The target is an acyl carrier protein from Actinomycetes.

Target sequence: MPAADPSLSTRLRGMSAGERERLLLDVVTECTSSVLGYHDPAELEPDLTFPEAGVDSLTATEIRGRIAARIGVPVPRARFDAGTTLAEAAVILAALVAEAHEASDV

Starting minibinder sequence: PSGMSPEERRREEIKAILEPIFEAVAQALLYIIHRGLHKEDPEVREIFEVLARILKFLDRILNELA

All structures and effects on binding described here come from computational prediction, not from laboratory measurement.

The first candidate makes four replacements in the binder's first helix: E19D, A26V, Q27H and L30W. Glu19 forms a salt bridge with the target's Arg77. Ala26 rests on the target's Thr61, Gln27 grazes it, and Leu30 lies across the target's Leu58, Thr61 and Glu62. After these replacements, the binder is predicted to lose affinity relative to the starting design. No reliable binding arrangement emerges. Larger side chains may crowd the target helix around Thr61, but no single replacement can be blamed.

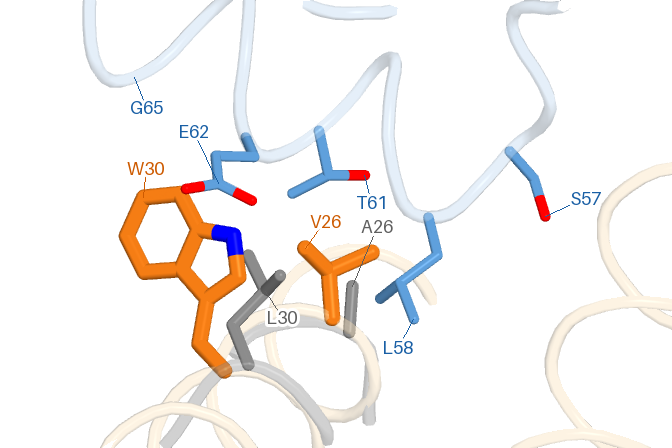
L30W and A26V overlaid on the earlier pose near the target's Leu58, Thr61 and Glu62, with old side chains gray, new ones orange and target residues blue. Throughout, dashed lines are the polar contacts of just the one model drawn; only those that persist from model to model count as bonds in the text.

The starting design remains the working design and next receives E23D, L30W and L55K. Glu23 only brushes the target's Thr61, Leu30 sits as before, and Leu55, in the second helix, lies against the target's Ser57 and Leu58. Carrying these replacements, the binder forms a weaker predicted interaction, and its position is uncertain. Both the bulky tryptophan and a lysine charge beside a target leucine are plausible liabilities.

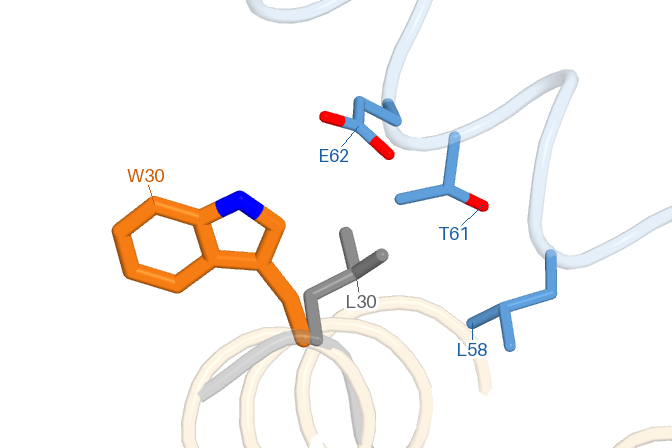
L30W overlaid on the earlier pose, with the target's Leu58, Thr61 and Glu62.

L62W enlarges a second-helix leucine that leans on the target's Arg77. The predicted effect on binding is essentially no change. Tryptophan touches both Arg77 and the target's Ala78. The binder's Glu23 gains a salt bridge to the target's Arg64, and Asp59 a hydrogen bond to the target's Ser57. However, Asn63 loses its hydrogen bond to Arg77, and Glu19 trades its salt bridge for a hydrogen bond to that arginine's backbone. Gains and losses apparently cancel, and Leu62 stays.

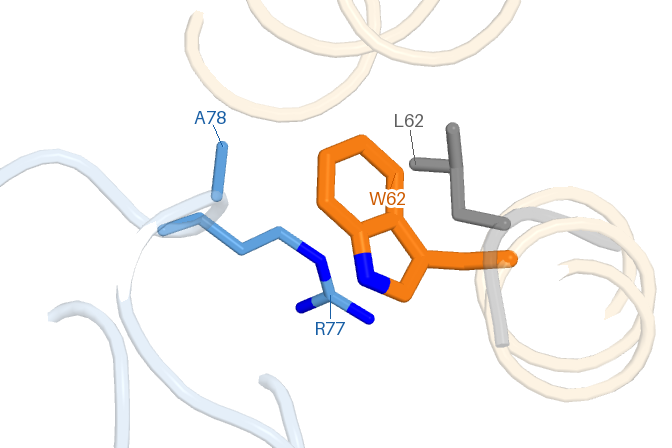
L62W with the target's Arg77 and Ala78.

F22E replaces a first-helix aromatic ring that contacts the target's Ser57 and Arg77. In predicted binding, the variant is impaired, and it cannot be placed with confidence. Although glutamate could pair with arginine, this position probably needs the broad nonpolar surface that phenylalanine offers to the arginine side chain.

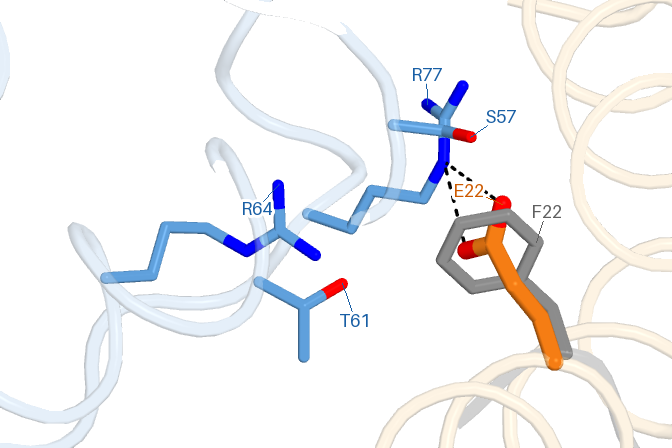
F22E with the target's Ser57, Thr61, Arg64 and Arg77.

N63D alters an asparagine near the end of the second helix that hydrogen-bonds to the target's Arg77. One would expect this variant to bind more tightly than the working design. Aspartate turns the contact into a salt bridge, and the binder's Asp59 gains a hydrogen bond to the target's Ser57. Meanwhile Glu19 gives up its salt bridge, while Phe22 and Ala26 lose contact with the target's Ser57 and Thr61, respectively. Adding a complementary charge with almost no change of shape likely outweighs these losses. This candidate becomes the working design.

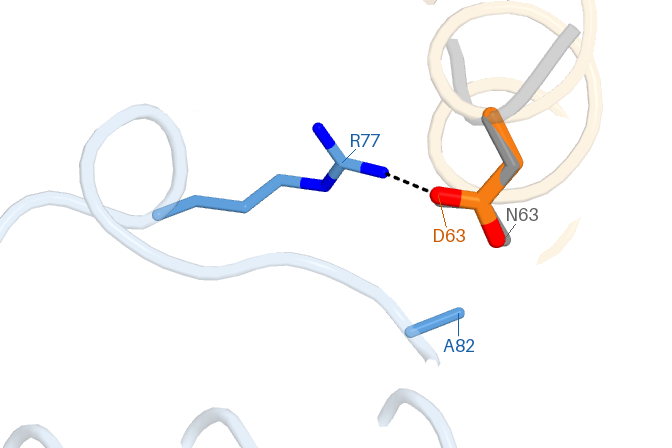
N63D with the target's Arg77 and Ala82.

A52V enlarges a second-helix alanine that has no consistent contact with the target. In silico, affinity declines sharply, and no dependable complex is found. The contacts do not explain this. A branched side chain may fit poorly among the neighbors it has in this design.

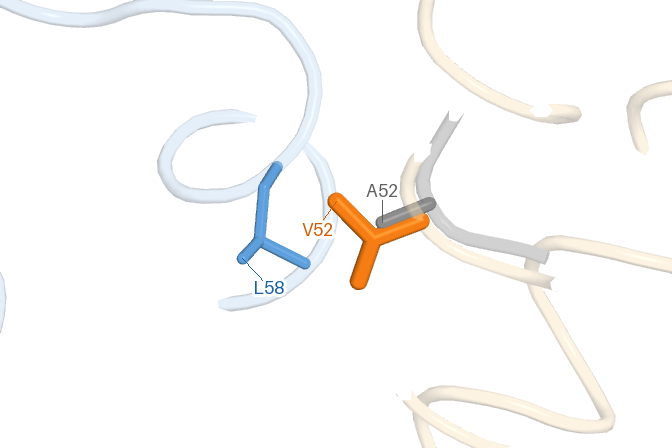
A52V with the target's Leu58.

L29E changes a first-helix leucine that now only skims the target's Leu58. After this replacement, the binder is expected to show a large loss in affinity, with no well-defined position on the target. A charge may be costly in this nonpolar setting, or the leucine may help hold the binder's helices together.

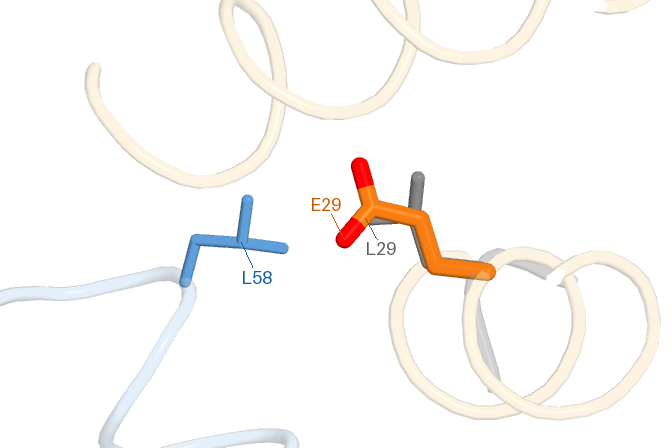
L29E overlaid on the earlier pose, with the target's Leu58.

Another candidate combines E19W, L29W, L55Y and D59N. Glu19 lightly touches the target's Ala78, Leu29 skims the target's Leu58, and Leu55 presses against that same leucine. Asp59 lies on the target's Ser57 and hydrogen-bonds to it, and also holds the target's Arg77 through a salt bridge and a backbone hydrogen bond. Carrying all four, the binder forms a much weaker predicted interaction, of uncertain geometry. Neutralizing Asp59 removes the charge needed for its salt bridge, though the large aromatic rings could also be responsible.

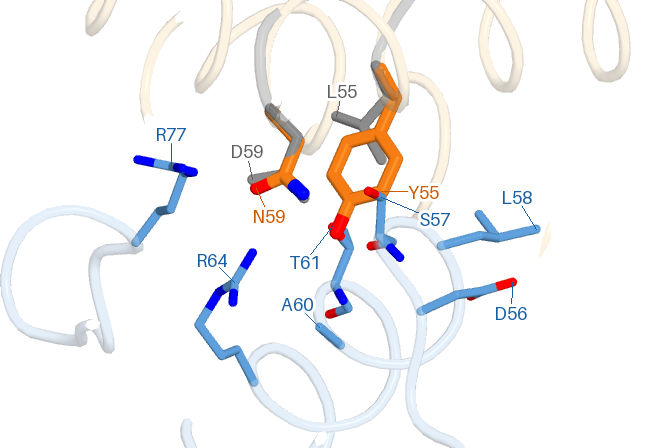
D59N and L55Y overlaid on the earlier pose, with the target's Ser57, Leu58, Thr61 and Arg77.

F22R, L29M, L30K and D63N are tested together. Phe22 rests on the target's Arg77 and Asp63 pairs with its charge, while Leu29 skims the target's Leu58 and Leu30 contacts the target's Thr61 and Glu62. The computed verdict on binding is a large loss, without a trustworthy structure for the complex. Placing a positive charge near Arg77 while withdrawing a negative one is a likely cause, although the individual effects cannot be separated.

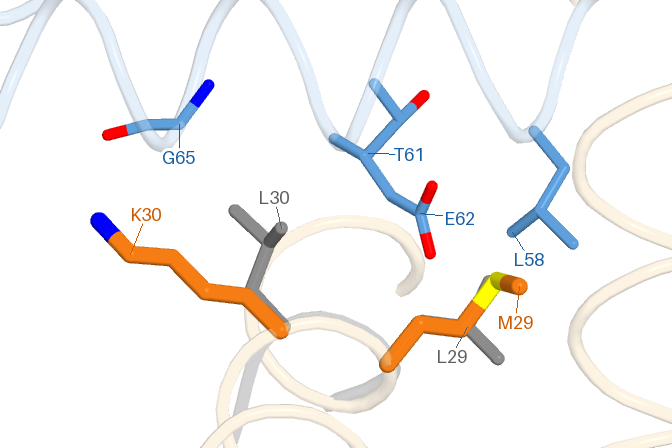
L30K and L29M overlaid on the earlier pose, with the target's Leu58, Thr61 and Glu62.

I33S shortens a first-helix side chain that lies against the target's Glu62. Predicted binding is impaired. Serine makes no lasting contact with the target, and the surrounding contacts shift. The binder's Leu30 moves from the target's Thr61 to Leu58, Ala26 regains Thr61, and His34 hydrogen-bonds to the target's Glu62. These adjustments apparently fail to make up for the missing nonpolar bulk.

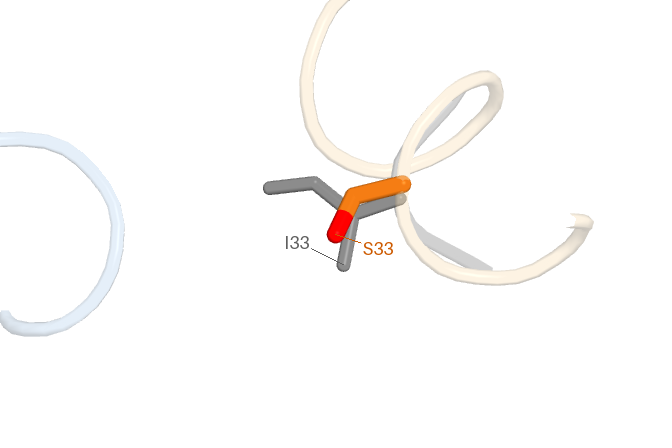
I33S, with the earlier binder overlaid on the new pose.

E19D, now on its own, shortens the glutamate that lightly touches the target's Ala78. One would expect this variant to bind far more weakly than the working design, and its placement is unresolved. The charge is preserved and the original contact is marginal, so the contacts offer no explanation.

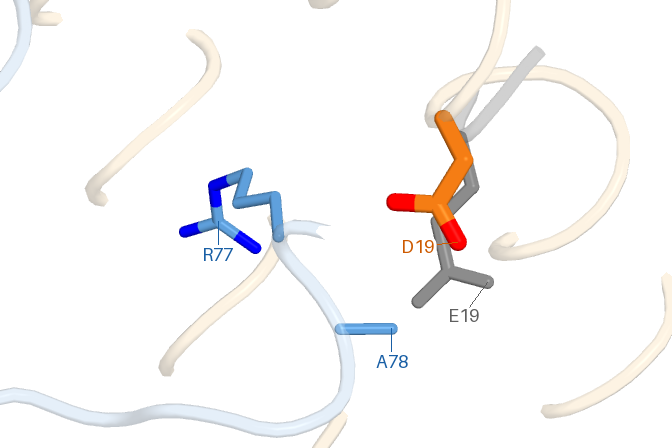
E19D with the target's Arg77 and Ala78.

E23N replaces a first-helix glutamate that, in the working design, hydrogen-bonds to the backbone of the target's Arg77. In silico, affinity falls steeply, and no convincing complex forms. Asparagine is shorter and neutral, so it may neither reach that backbone nor complement the arginines nearby.

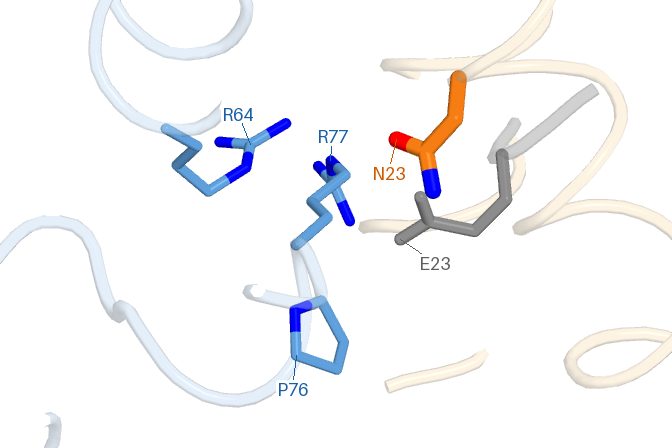
E23N with the target's Arg64, Pro76 and Arg77.

A further candidate joins E19D with F22Q and L55Q. Glu19 grazes the target's Ala78, while Phe22 and Leu55 provide nonpolar contacts to the target's Arg77 and Leu58, respectively. After these replacements, the binder shows a large predicted loss in affinity and has no clear binding position. Polar glutamines are probably poor substitutes for those contacts, but E19D alone already gives a large loss in this background.

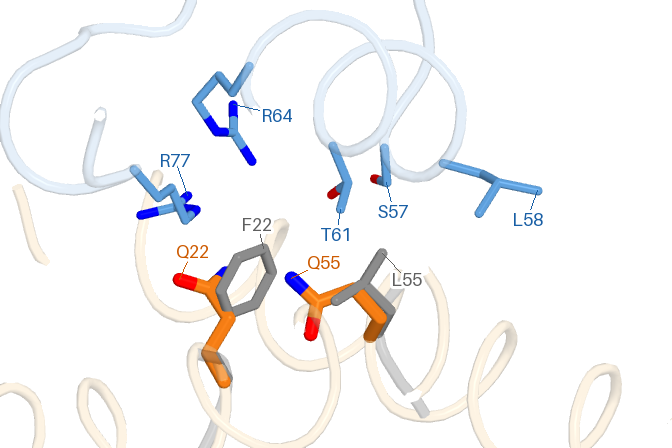
F22Q and L55Q overlaid on the earlier pose, with the target's Ser57, Leu58 and Arg77.

Q27D places a negative charge at a first-helix position where glutamine has no regular contact with the target. Carrying it, the binder forms a much stronger predicted interaction than the working design does. Aspartate makes no regular contact either, so direct contacts cannot account for the gain. Longer-range attraction to the target's arginines is only a possibility. Q27D joins N63D in the working design.

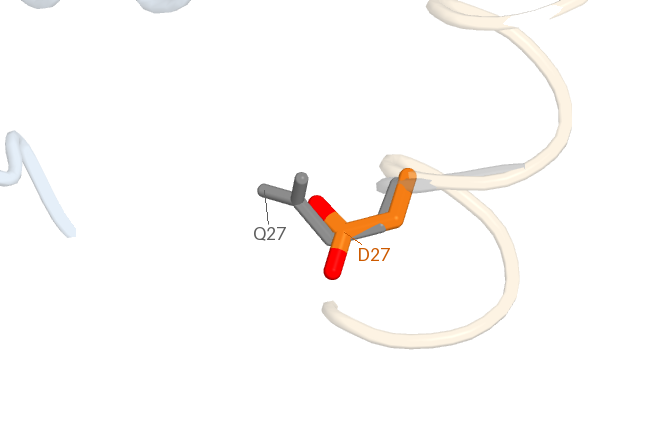
Q27D in the binder's first helix.

I33S is tried again in this new background, where Ile33 still lies against the target's Glu62. The predicted result for binding is a large loss. Serine again fails to engage the target, and again the binder's His34 gains a hydrogen bond to Glu62. The repetition suggests that this polar contact cannot substitute for a sizable nonpolar side chain at position 33.

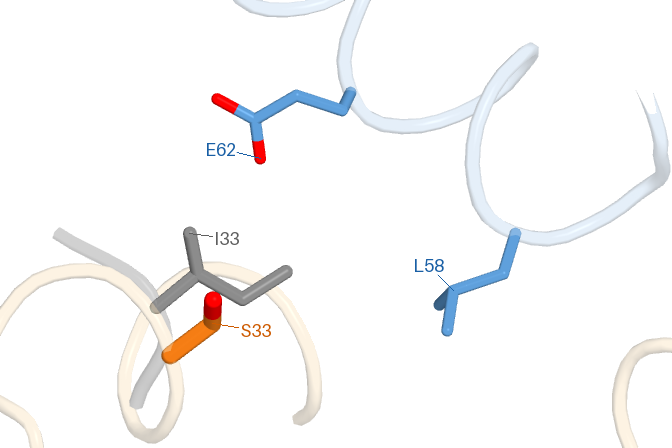
I33S with the target's Leu58 and Glu62.

I33M, H34E and A52V come as a set. Ile33 contacts the target's Glu62, His34 has no persistent target contact, and Ala52 now just reaches the target's Leu58. In predicted binding, the variant is improved. Met33 spans both Leu58 and Glu62, and Val52 settles against Leu58, while the binder's Phe48 loses contact with it. Glu34 does not engage the target. Better nonpolar coverage of Leu58 is a plausible reason, though no one replacement can take the credit. A52V was strongly unfavorable alone in an earlier design, so its effect seems to depend on its surroundings. All three enter the working design.

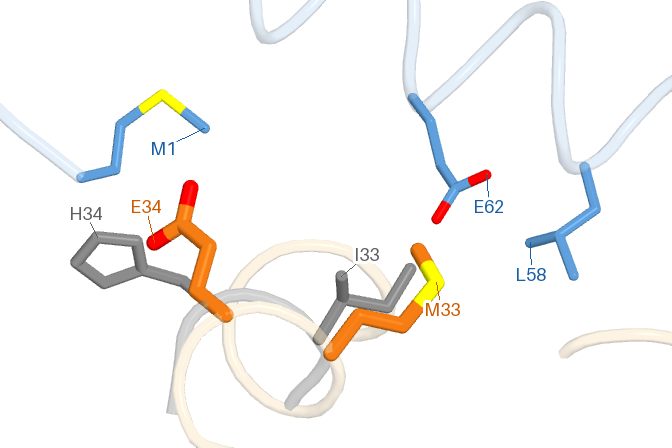
I33M and H34E with the target's Met1, Leu58 and Glu62.

E13R, E19D, A24V and L30N all fall in the first helix. Glu13 and Ala24 make no sustained target contact, Glu19 grazes the target's Ala78, and Leu30 rests on the target's Thr61. One would expect this variant to bind more tightly than the working design. Asn30 keeps the contact with Thr61 and adds a hydrogen bond to its backbone. Arg13 and Val24 remain out of contact, and Asp19 still only grazes Ala78. The binder's Glu23 gains contact with the target's Pro76, and Leu55 shifts from the target's Ser57 to Thr61. The new hydrogen bond may help, but its contribution is not isolated. All four are kept, including E19D, which was costly alone in an earlier background.

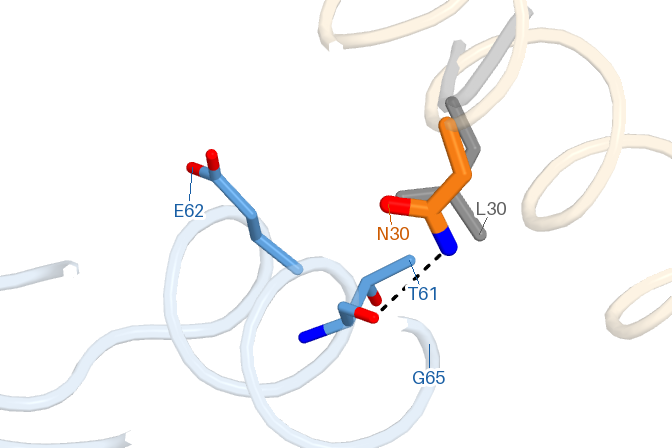
L30N with the target's Thr61, Glu62 and Gly65.

F22M, L29S and D63Q are introduced together. Phe22 lies on the target's Arg77, Asp63 forms a salt bridge with it, and Leu29 skims the target's Leu58. In silico, affinity drops far below that of the working design, and the binder's location becomes uncertain. Losing both the ring and a charge beside Arg77 is a likely cause, and a polar residue at position 29 may add to the cost. The candidate is set aside.

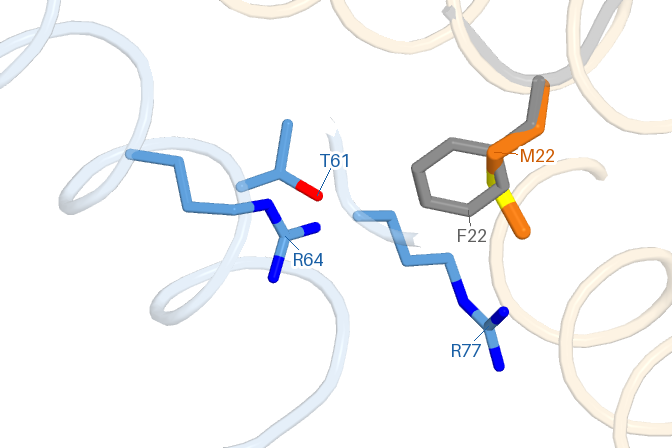
F22M overlaid on the earlier pose, with the target's Thr61, Arg64 and Arg77.

The best design overall therefore carries E13R, E19D, A24V, Q27D, L30N, I33M, H34E, A52V and N63D. It is predicted to bind far better than the starting design, with a confidently modelled interface.

Final sequence: PSGMSPEERRRERIKAILDPIFEVVADALNYIMERGLHKEDPEVREIFEVLVRILKFLDRILDELA

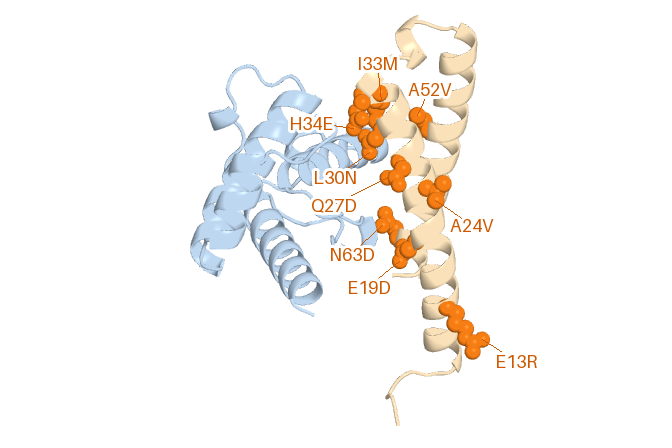
The whole final complex, with the target pale blue, the binder pale orange and side chains that differ from the start shown as orange spheres.

The predictions favor a binder that surrounds the target's Arg77 with both charge and nonpolar surface. On the binder, aspartates at 59 and 63 supply salt bridges, with Asp59 also hydrogen-bonding to the target's Ser57. Phe22 and Leu62 lie against the arginine, and tryptophan is tolerated at 62 without benefit. A glutamate at 23 reaches the arginine's backbone and the target's Pro76.

Along the target helix bearing Leu58, Thr61 and Glu62, the predictions favor medium-sized nonpolar side chains, here the binder's Met33, Val52 and Leu55, with Asn30 hydrogen-bonding to the backbone of Thr61. Aspartate at binder position 27 is strongly favored despite making no steady contact.

The clearest things to avoid in the binder are glutamate at 22 or 29, asparagine at 23 and serine at 33. Tryptophan or lysine at 30, replacements of Leu55 and loss of the charge at 59 also accompany predicted losses, though only in combination with other changes. Val52 and Asp19 fare badly alone yet appear in later, favored combinations, so each needs to be judged within the design that carries it.